The starting design is a helical minibinder of 90 residues that lies against the middle component of a three-component ABC system from Vibrionaceae.

Target: MANAIEHLDNLHNNAYILSPLLESFFENTEQREKDILLSYLVLPLLLHKESSVKIKNSNIKSSIYTIFSSPSIIYGLNDRVYTFKGVTNKCLLLSSMEKSLSINSDMSVNFINKNMDNAFCNRDHLRAAAQLAKLFNSHDIVEIFRKLGVTNL

Starting binder: SDEVDEGLSEEERFVRALLFNFLSNPETSFVAELMLEIAFEEDGEVKRRFEAFREEMKGSGLSDMEVILEFLRKHFPLKTLLKLFQKALQ

Here is the predicted structure of the unmutated complex.
Amino acid sequence: MANAIEHLDNLHNNAYILSPLLESFFENTEQREKDILLSYLVLPLLLHKESSVKIKNSNIKSSIYTIFSSPSIIYGLNDRVYTFKGVTNKCLLLSSMEKSLSINSDMSVNFINKNMDNAFCNRDHLRAAAQLAKLFNSHDIVEIFRKLGVTNL
Amino acid sequence: SDEVDEGLSEEERFVRALLFNFLSNPETSFVAELMLEIAFEEDGEVKRRFEAFREEMKGSGLSDMEVILEFLRKHFPLKTLLKLFQKALQ
Repeated sequence: MANAIEHLDNLHNNAYILSPLLESFFENTEQREKDILLSYLVLPLLLHKESSVKIKNSNIKSSIYTIFSSPSIIYGLNDRVYTFKGVTNKCLLLSSMEKSLSINSDMSVNFINKNMDNAFCNRDHLRAAAQLAKLFNSHDIVEIFRKLGVTNL
Repeated sequence: SDEVDEGLSEEERFVRALLFNFLSNPETSFVAELMLEIAFEEDGEVKRRFEAFREEMKGSGLSDMEVILEFLRKHFPLKTLLKLFQKALQ
């Protein structure tokens, strides 16, 4: 019986370190139906150095079309989404169980509270998470997925 | 299955795909068991249907978890699955 406990142990430390990025993202997201879909873009974009730097440095003129115009950010993004899917699922579960986030039946995500134990998270990544949410707030979810070329979850 | 997918918007198809990807990954698949347990508590007939389905799937080569996932796919509309998912995460 390989069970959830063994899988949780294998990803536990990564989920504790990474779930604050999702919490910062949803803190800055204008809530909309099905916005849980956006959570699967967060880690692949923020844990890729060039992408994270561009997002962190975005401003009011920035959009998903200006920030993600570089082929180097888009290339391989589907593979990174696949690679981080399990960790993202784990982060969502952890944040839900800790009551930092909640997931509604329309699959929108409520931000409830910051995890006070997130002092270990890199401040540049937390800023990038907030900026990513702001970039996404001006666009429909389908538009975002299509621009980024993410076709399978 | 196909019948459950009819009438879904593009966003709803993505949400359905996301849900089943969540439930198929080993790290989070226990949530499917919680969803099923909640469904049993809410409607006793679901348990009888699941047991019949599990018997039907003997010899299919599917693991116990794959049987649970197929049951969820085939026996619940998306709205019900999402309510069960929300409750399982509470």

The binder's second helix lays Glu11, Val15, Leu18, Asn21 and Phe22 across a target surface that includes Lys34, Leu37, Tyr40, Lys85 and Asn89. Binder Thr28 and Phe30 meet target Asn89 and Leu93, while the sixth helix rests on target Met107 and Asn104.

All structures and outcomes here come from a computational model, and none is measured at the bench. Each round edits the template, meaning the best design so far, and is judged against it.

What does Phe85Trp do in the binder's sixth helix?

Prediction: The variant is less likely to bind, by the model. Phe85 sits against target Met107, whereas the tryptophan version cannot be placed reliably. The larger ring may not fit, but there are no dependable new contacts to confirm that. Phe85 stays.

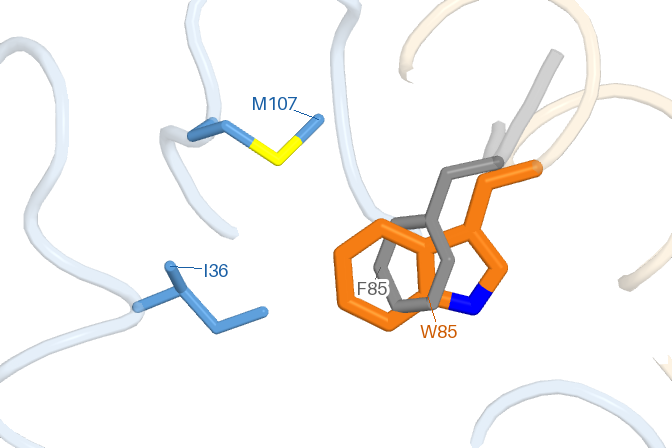
Phe85Trp beside target Ile36 and Met107, with the old side chain gray, the new one orange and target residues blue. These views use one predicted model apiece and draw its polar contacts as dashes; the discussion ignores those that don't recur across predictions.

What if Leu18Phe, in the second helix, comes together with Asn25Asp in the following loop?

Prediction: The modelled interface improves greatly, and both edits enter the template. Leu18 lies against target Leu37, Tyr40 and Leu153, while Phe18 meets Ile36 and Tyr40. Asp25 grazes target Gly86, as Asn25 does, and now Asn89 too, while binder Asn21 eases away from target Lys85. An aromatic ring plausibly fills the hydrophobic patch better, but neither edit can take the credit alone.

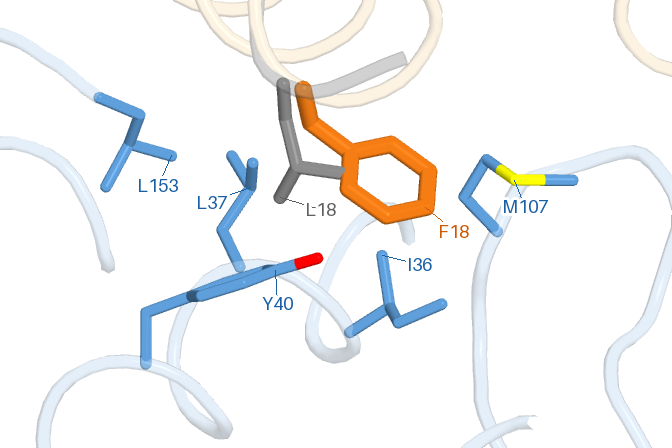
Leu18Phe among target Ile36, Leu37, Tyr40, Met107 and Leu153.

How does the sixth helix respond to Gln86Ile?

Prediction: Computed affinity is lower. Gln86 rests on target Asn104 and Ser105, and isoleucine shifts that contact to Ile103 and Asn104. This polar edge may suit a flexible amide better than a branched hydrocarbon. The template keeps glutamine.

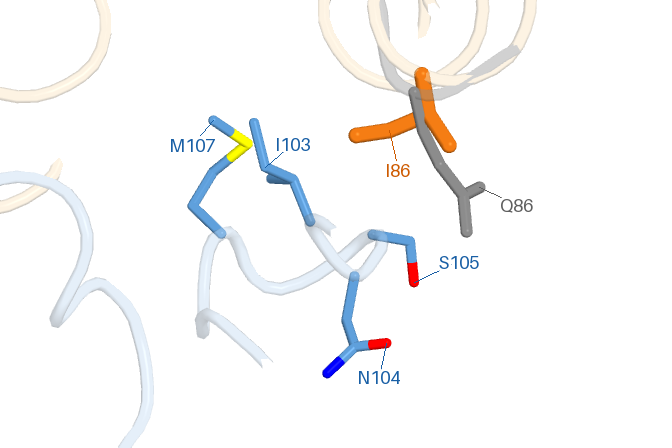
Gln86Ile with target Ile103, Asn104, Ser105 and Met107.

What follows when Asn21Asp puts a charge on the second helix?

Prediction: The modelled interface deteriorates. Asn21 only brushes target Lys85 and Asn89, while aspartate presses against the lysine and hydrogen-bonds to Asn89. These contacts look favorable and do not explain the result. The edit is dropped.

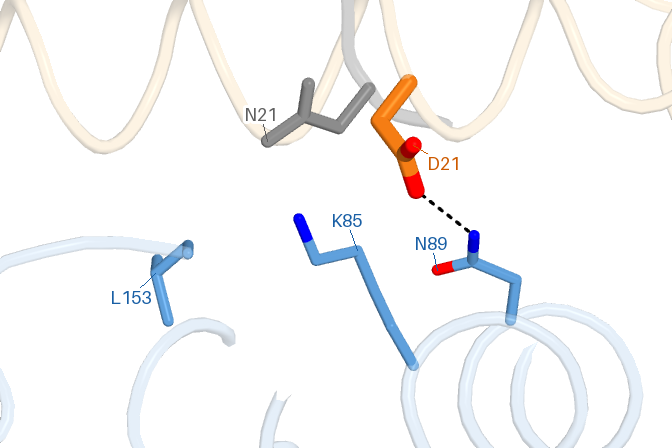
Asn21Asp near target Lys85, Asn89 and Leu153.

And a positive charge on the same helix, through Phe18Lys?

Prediction: Binding is far less likely, by the model. Phe18 nestles against target Ile36 and Tyr40, but the lysine variant has no trustworthy placement. Burying a charge in that hydrophobic patch is probably costly. Phe18 remains.

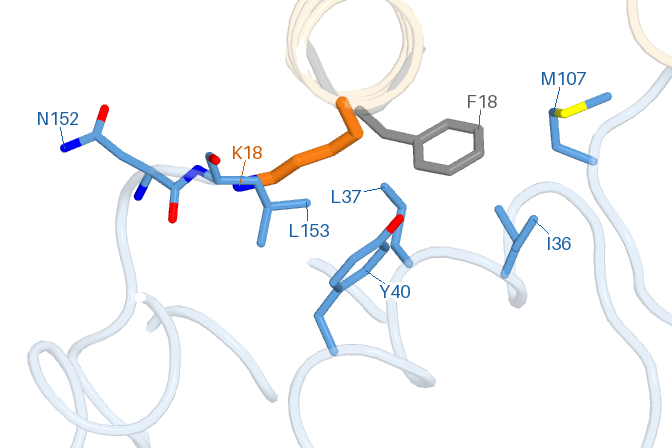
Phe18Lys, overlaid on the template's pose, with target Ile36, Leu37, Tyr40, Met107, Asn152 and Leu153.

Does it matter if Glu12Asp shortens an acidic side chain on the second helix?

Prediction: Expected affinity is higher, and Asp12 is carried forward. Glu12 hardly reaches target Lys34, whereas Asp12 forms a salt bridge with it, and binder Glu11 gains one as well. The shorter side chain seems to let the neighboring acids share the lysine's charge.

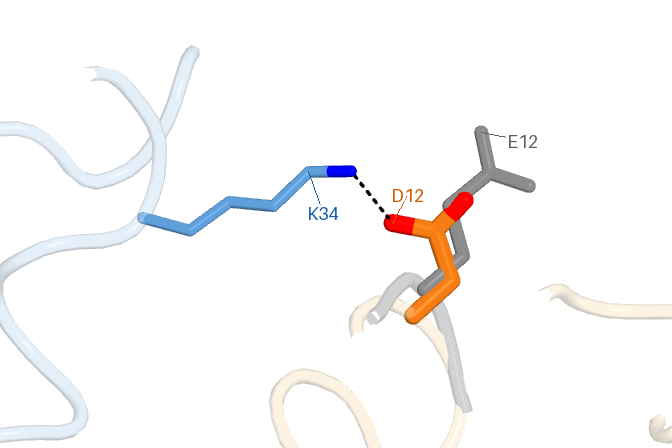
Glu12Asp next to target Lys34.

What does Asp25His bring to the binder's loop?

Prediction: The design becomes less likely to bind, by the model. Asp25 skims target Gly86 and Asn89, while histidine settles on Gly86 and hydrogen-bonds to Asn89. Closer contact does not account for the decline, though losing a negative charge near target Lys85 might. Asp25 is retained.

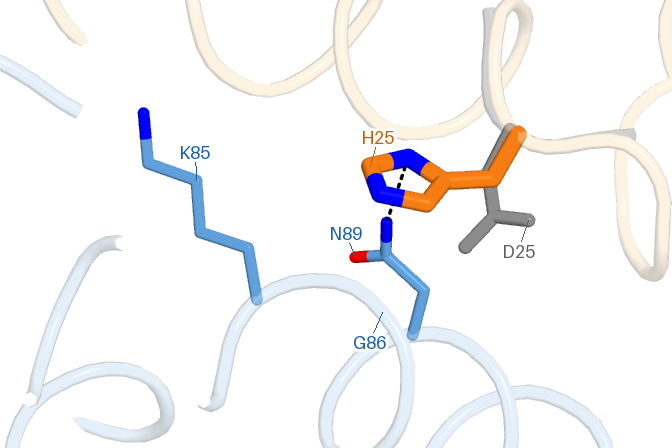
Asp25His with target Lys85, Gly86 and Asn89.

In the third helix, how does Val31Trp fare?

Prediction: The modelled interface deteriorates sharply. Valine's faint touch on target Leu93 becomes full contact with tryptophan, and binder Leu89 now meets target Ile103. The added packing leaves the loss unexplained, although so large a ring could disturb the binder's own helices. Valine stays.

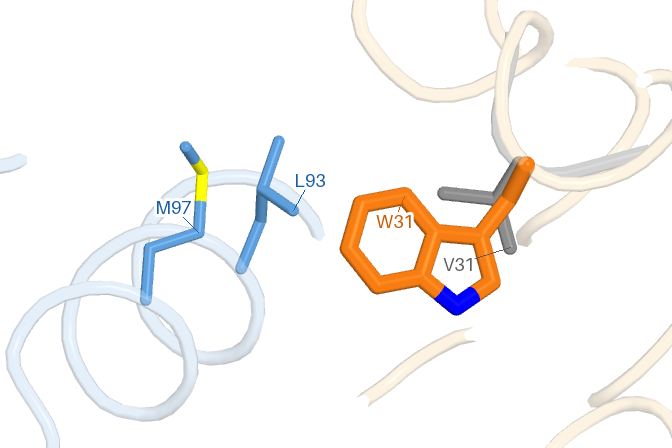
Val31Trp beside target Leu93 and Met97.

What happens when Phe22His exchanges one ring for another on the second helix?

Prediction: Computed affinity is much lower, so the template is unchanged. Both rings lie on target Asn89, and the contacts do not distinguish them. With target Leu92 and Leu93 nearby, the smaller, more polar histidine may be a poor match for its surroundings.

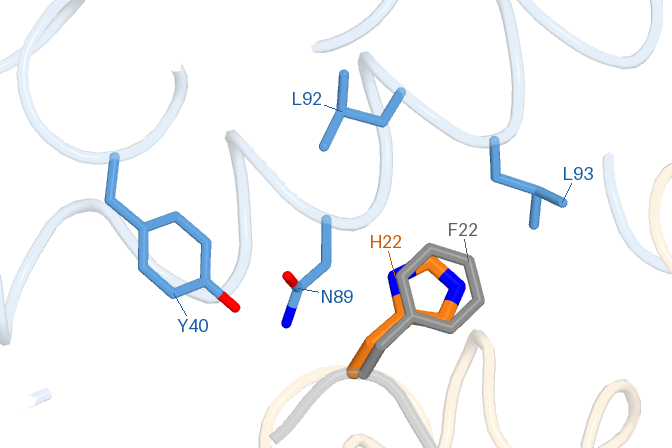
Phe22His among target Tyr40, Asn89, Leu92 and Leu93.

What about an aliphatic side chain there, with Phe22Leu?

Prediction: Modelled affinity is lower, though the drop is smaller than with histidine. Leucine keeps the contact with target Asn89, and binder Val31 closes on target Leu93. Together these rounds suggest that both hydrophobicity and a broad ring matter here. Phe22 holds its place.

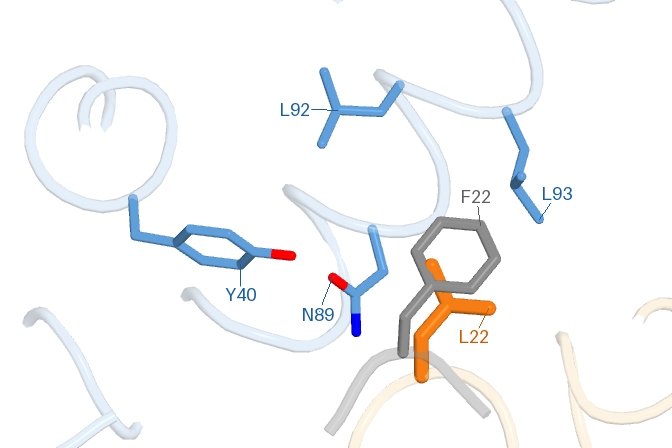
Phe22Leu among target Tyr40, Asn89, Leu92 and Leu93.

How do Phe18Tyr in the second helix and Asp25His in the loop behave together?

Prediction: The pair makes binding much less likely, by the model, and neither edit is kept. In this template Phe18 contacts target Ile36, Tyr40 and Leu92, while tyrosine contacts Leu37 and Tyr40. His25 leans on target Gly86, replacing aspartate's light touch on Gly86 and Asn89. Since Asp25His alone costs less, tyrosine probably adds to the damage, perhaps because its hydroxyl is hard to bury.

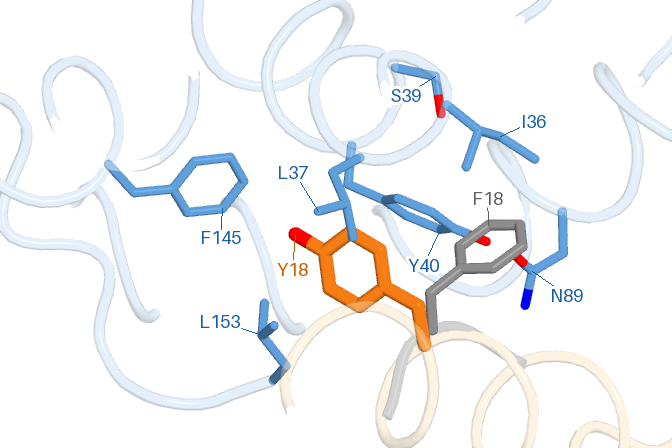
Phe18Tyr with target Ile36, Leu37, Ser39, Tyr40, Asn89, Phe145 and Leu153.

What comes of placing an amide in the sixth helix with Leu82Gln?

Prediction: The modelled interface improves, and Gln82 joins the template. Like leucine, glutamine lies against target Met107, but it also hydrogen-bonds to the backbone of target Ser105. Binder Val15, Phe18 and Leu19 gain contact with that methionine too. The new bond may steady the target loop so that the binder can close around it.

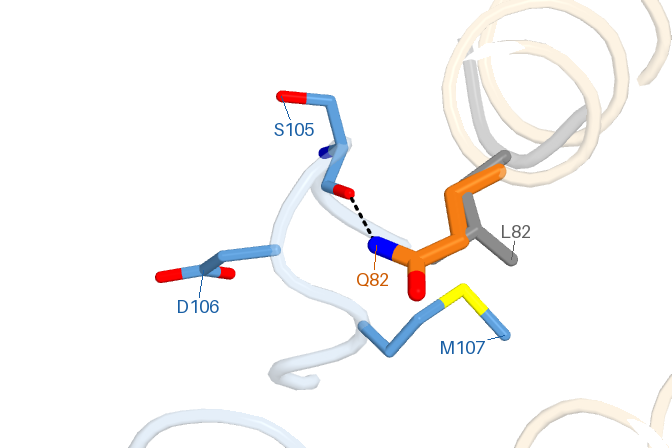
Leu82Gln beside target Ser105, Asp106 and Met107.

With Gln82 in the binder, what does Phe22Leu do now?

Prediction: Expected affinity is again lower. Either side chain rests on target Asn89. With leucine, binder Val31 and Leu89 gain target Leu93, but binder Val15 and Phe18 lose target Met107, and binder Ala17 loses target Leu153. Phenylalanine appears to help seat the whole second helix, and it stays.

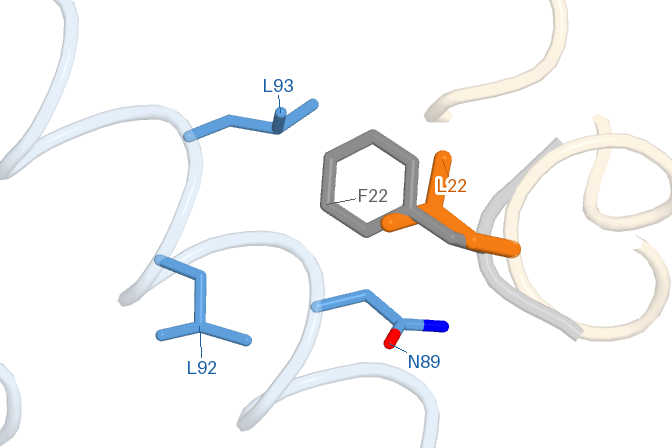
Phe22Leu with target Asn89, Leu92 and Leu93.

One turn back along that helix, what is the effect of Leu19Tyr?

Prediction: There is a large deterioration in the modelled interface. Both residues touch target Met107, and binder Asn21 gains a hydrogen bond to target Tyr40. However, binder Val15, Ala17 and Phe18 lose target Met107, Leu153 and Leu92, respectively. The bigger ring may wedge the helix out of position. Leu19 is kept.

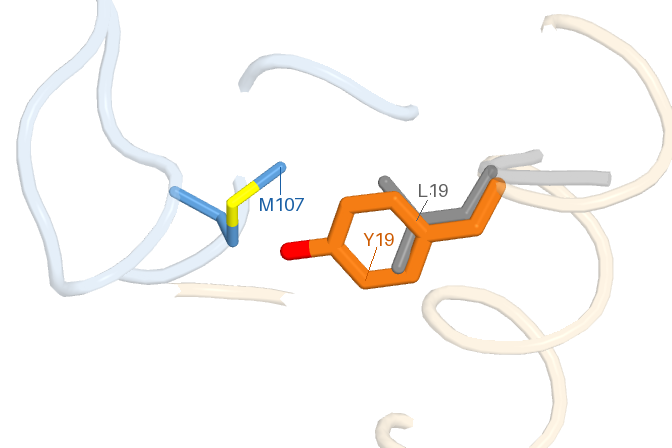
Leu19Tyr next to target Met107.

What if Glu10Trp swaps an acid for an aromatic early in the second helix?

Prediction: Computed affinity is about the same. Glutamate's salt bridge with target Arg146 gives way to tryptophan packing against target Val142 and Phe145. The two kinds of interaction seem roughly equal in value here, and the template retains Glu10.

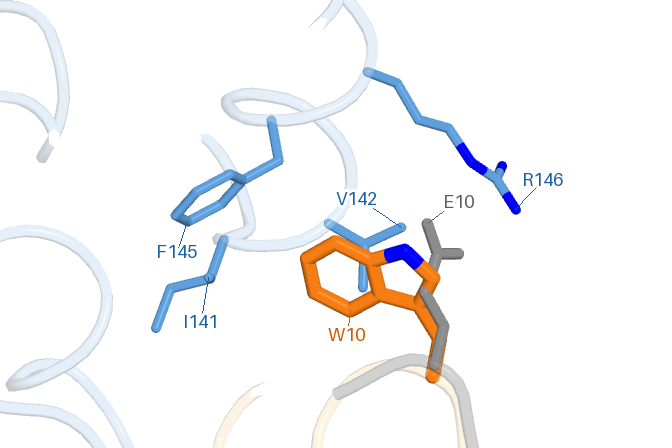
Glu10Trp among target Ile141, Val142, Phe145 and Arg146.

The best design of the series carries Glu12Asp, Leu18Phe, Asn25Asp and Leu82Gln. Its predicted affinity is far higher than that of the start, and its interface is modelled with confidence.

Final binder: SDEVDEGLSEEDRFVRAFLFNFLSDPETSFVAELMLEIAFEEDGEVKRRFEAFREEMKGSGLSDMEVILEFLRKHFPLKTLQKLFQKALQ

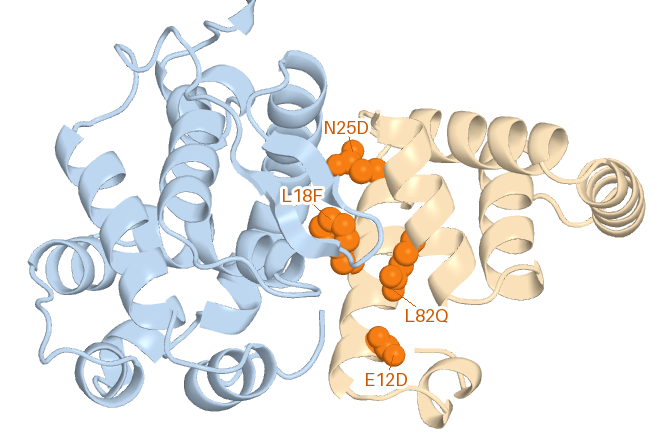
The final complex, with the target pale blue, the binder pale orange and side chains that differ from the start as orange spheres.

What, then, does this target want from a binder? The predictions favor a hydrophobic face on the second helix, where binder Phe14, Val15, Phe18 and Leu19 cover the surface around target Leu37, Tyr40 and Met107. Phenylalanine is the preferred residue at binder positions 18 and 22, and leucine at 19. On the sixth helix, they favor Phe85 against target Ile103 and Met107, flanked by glutamines at 82 and 86 that meet the polar edge around target Ser105.

Acids suit the rim, with binder Glu11 and Asp12 pairing with target Lys34, and binder Glu27 with target Lys90. Binder position 25 does better with aspartate than histidine, while position 10 accepts either glutamate or tryptophan.

The predictions disfavor charged or more polar replacements at binder positions 18 and 22, leucine at 22, bulkier aromatics at 19, 31 and 85, aspartate at 21 and isoleucine at 86. They also caution against judging an edit by a new contact alone, since several variants gain one and still have lower predicted affinity.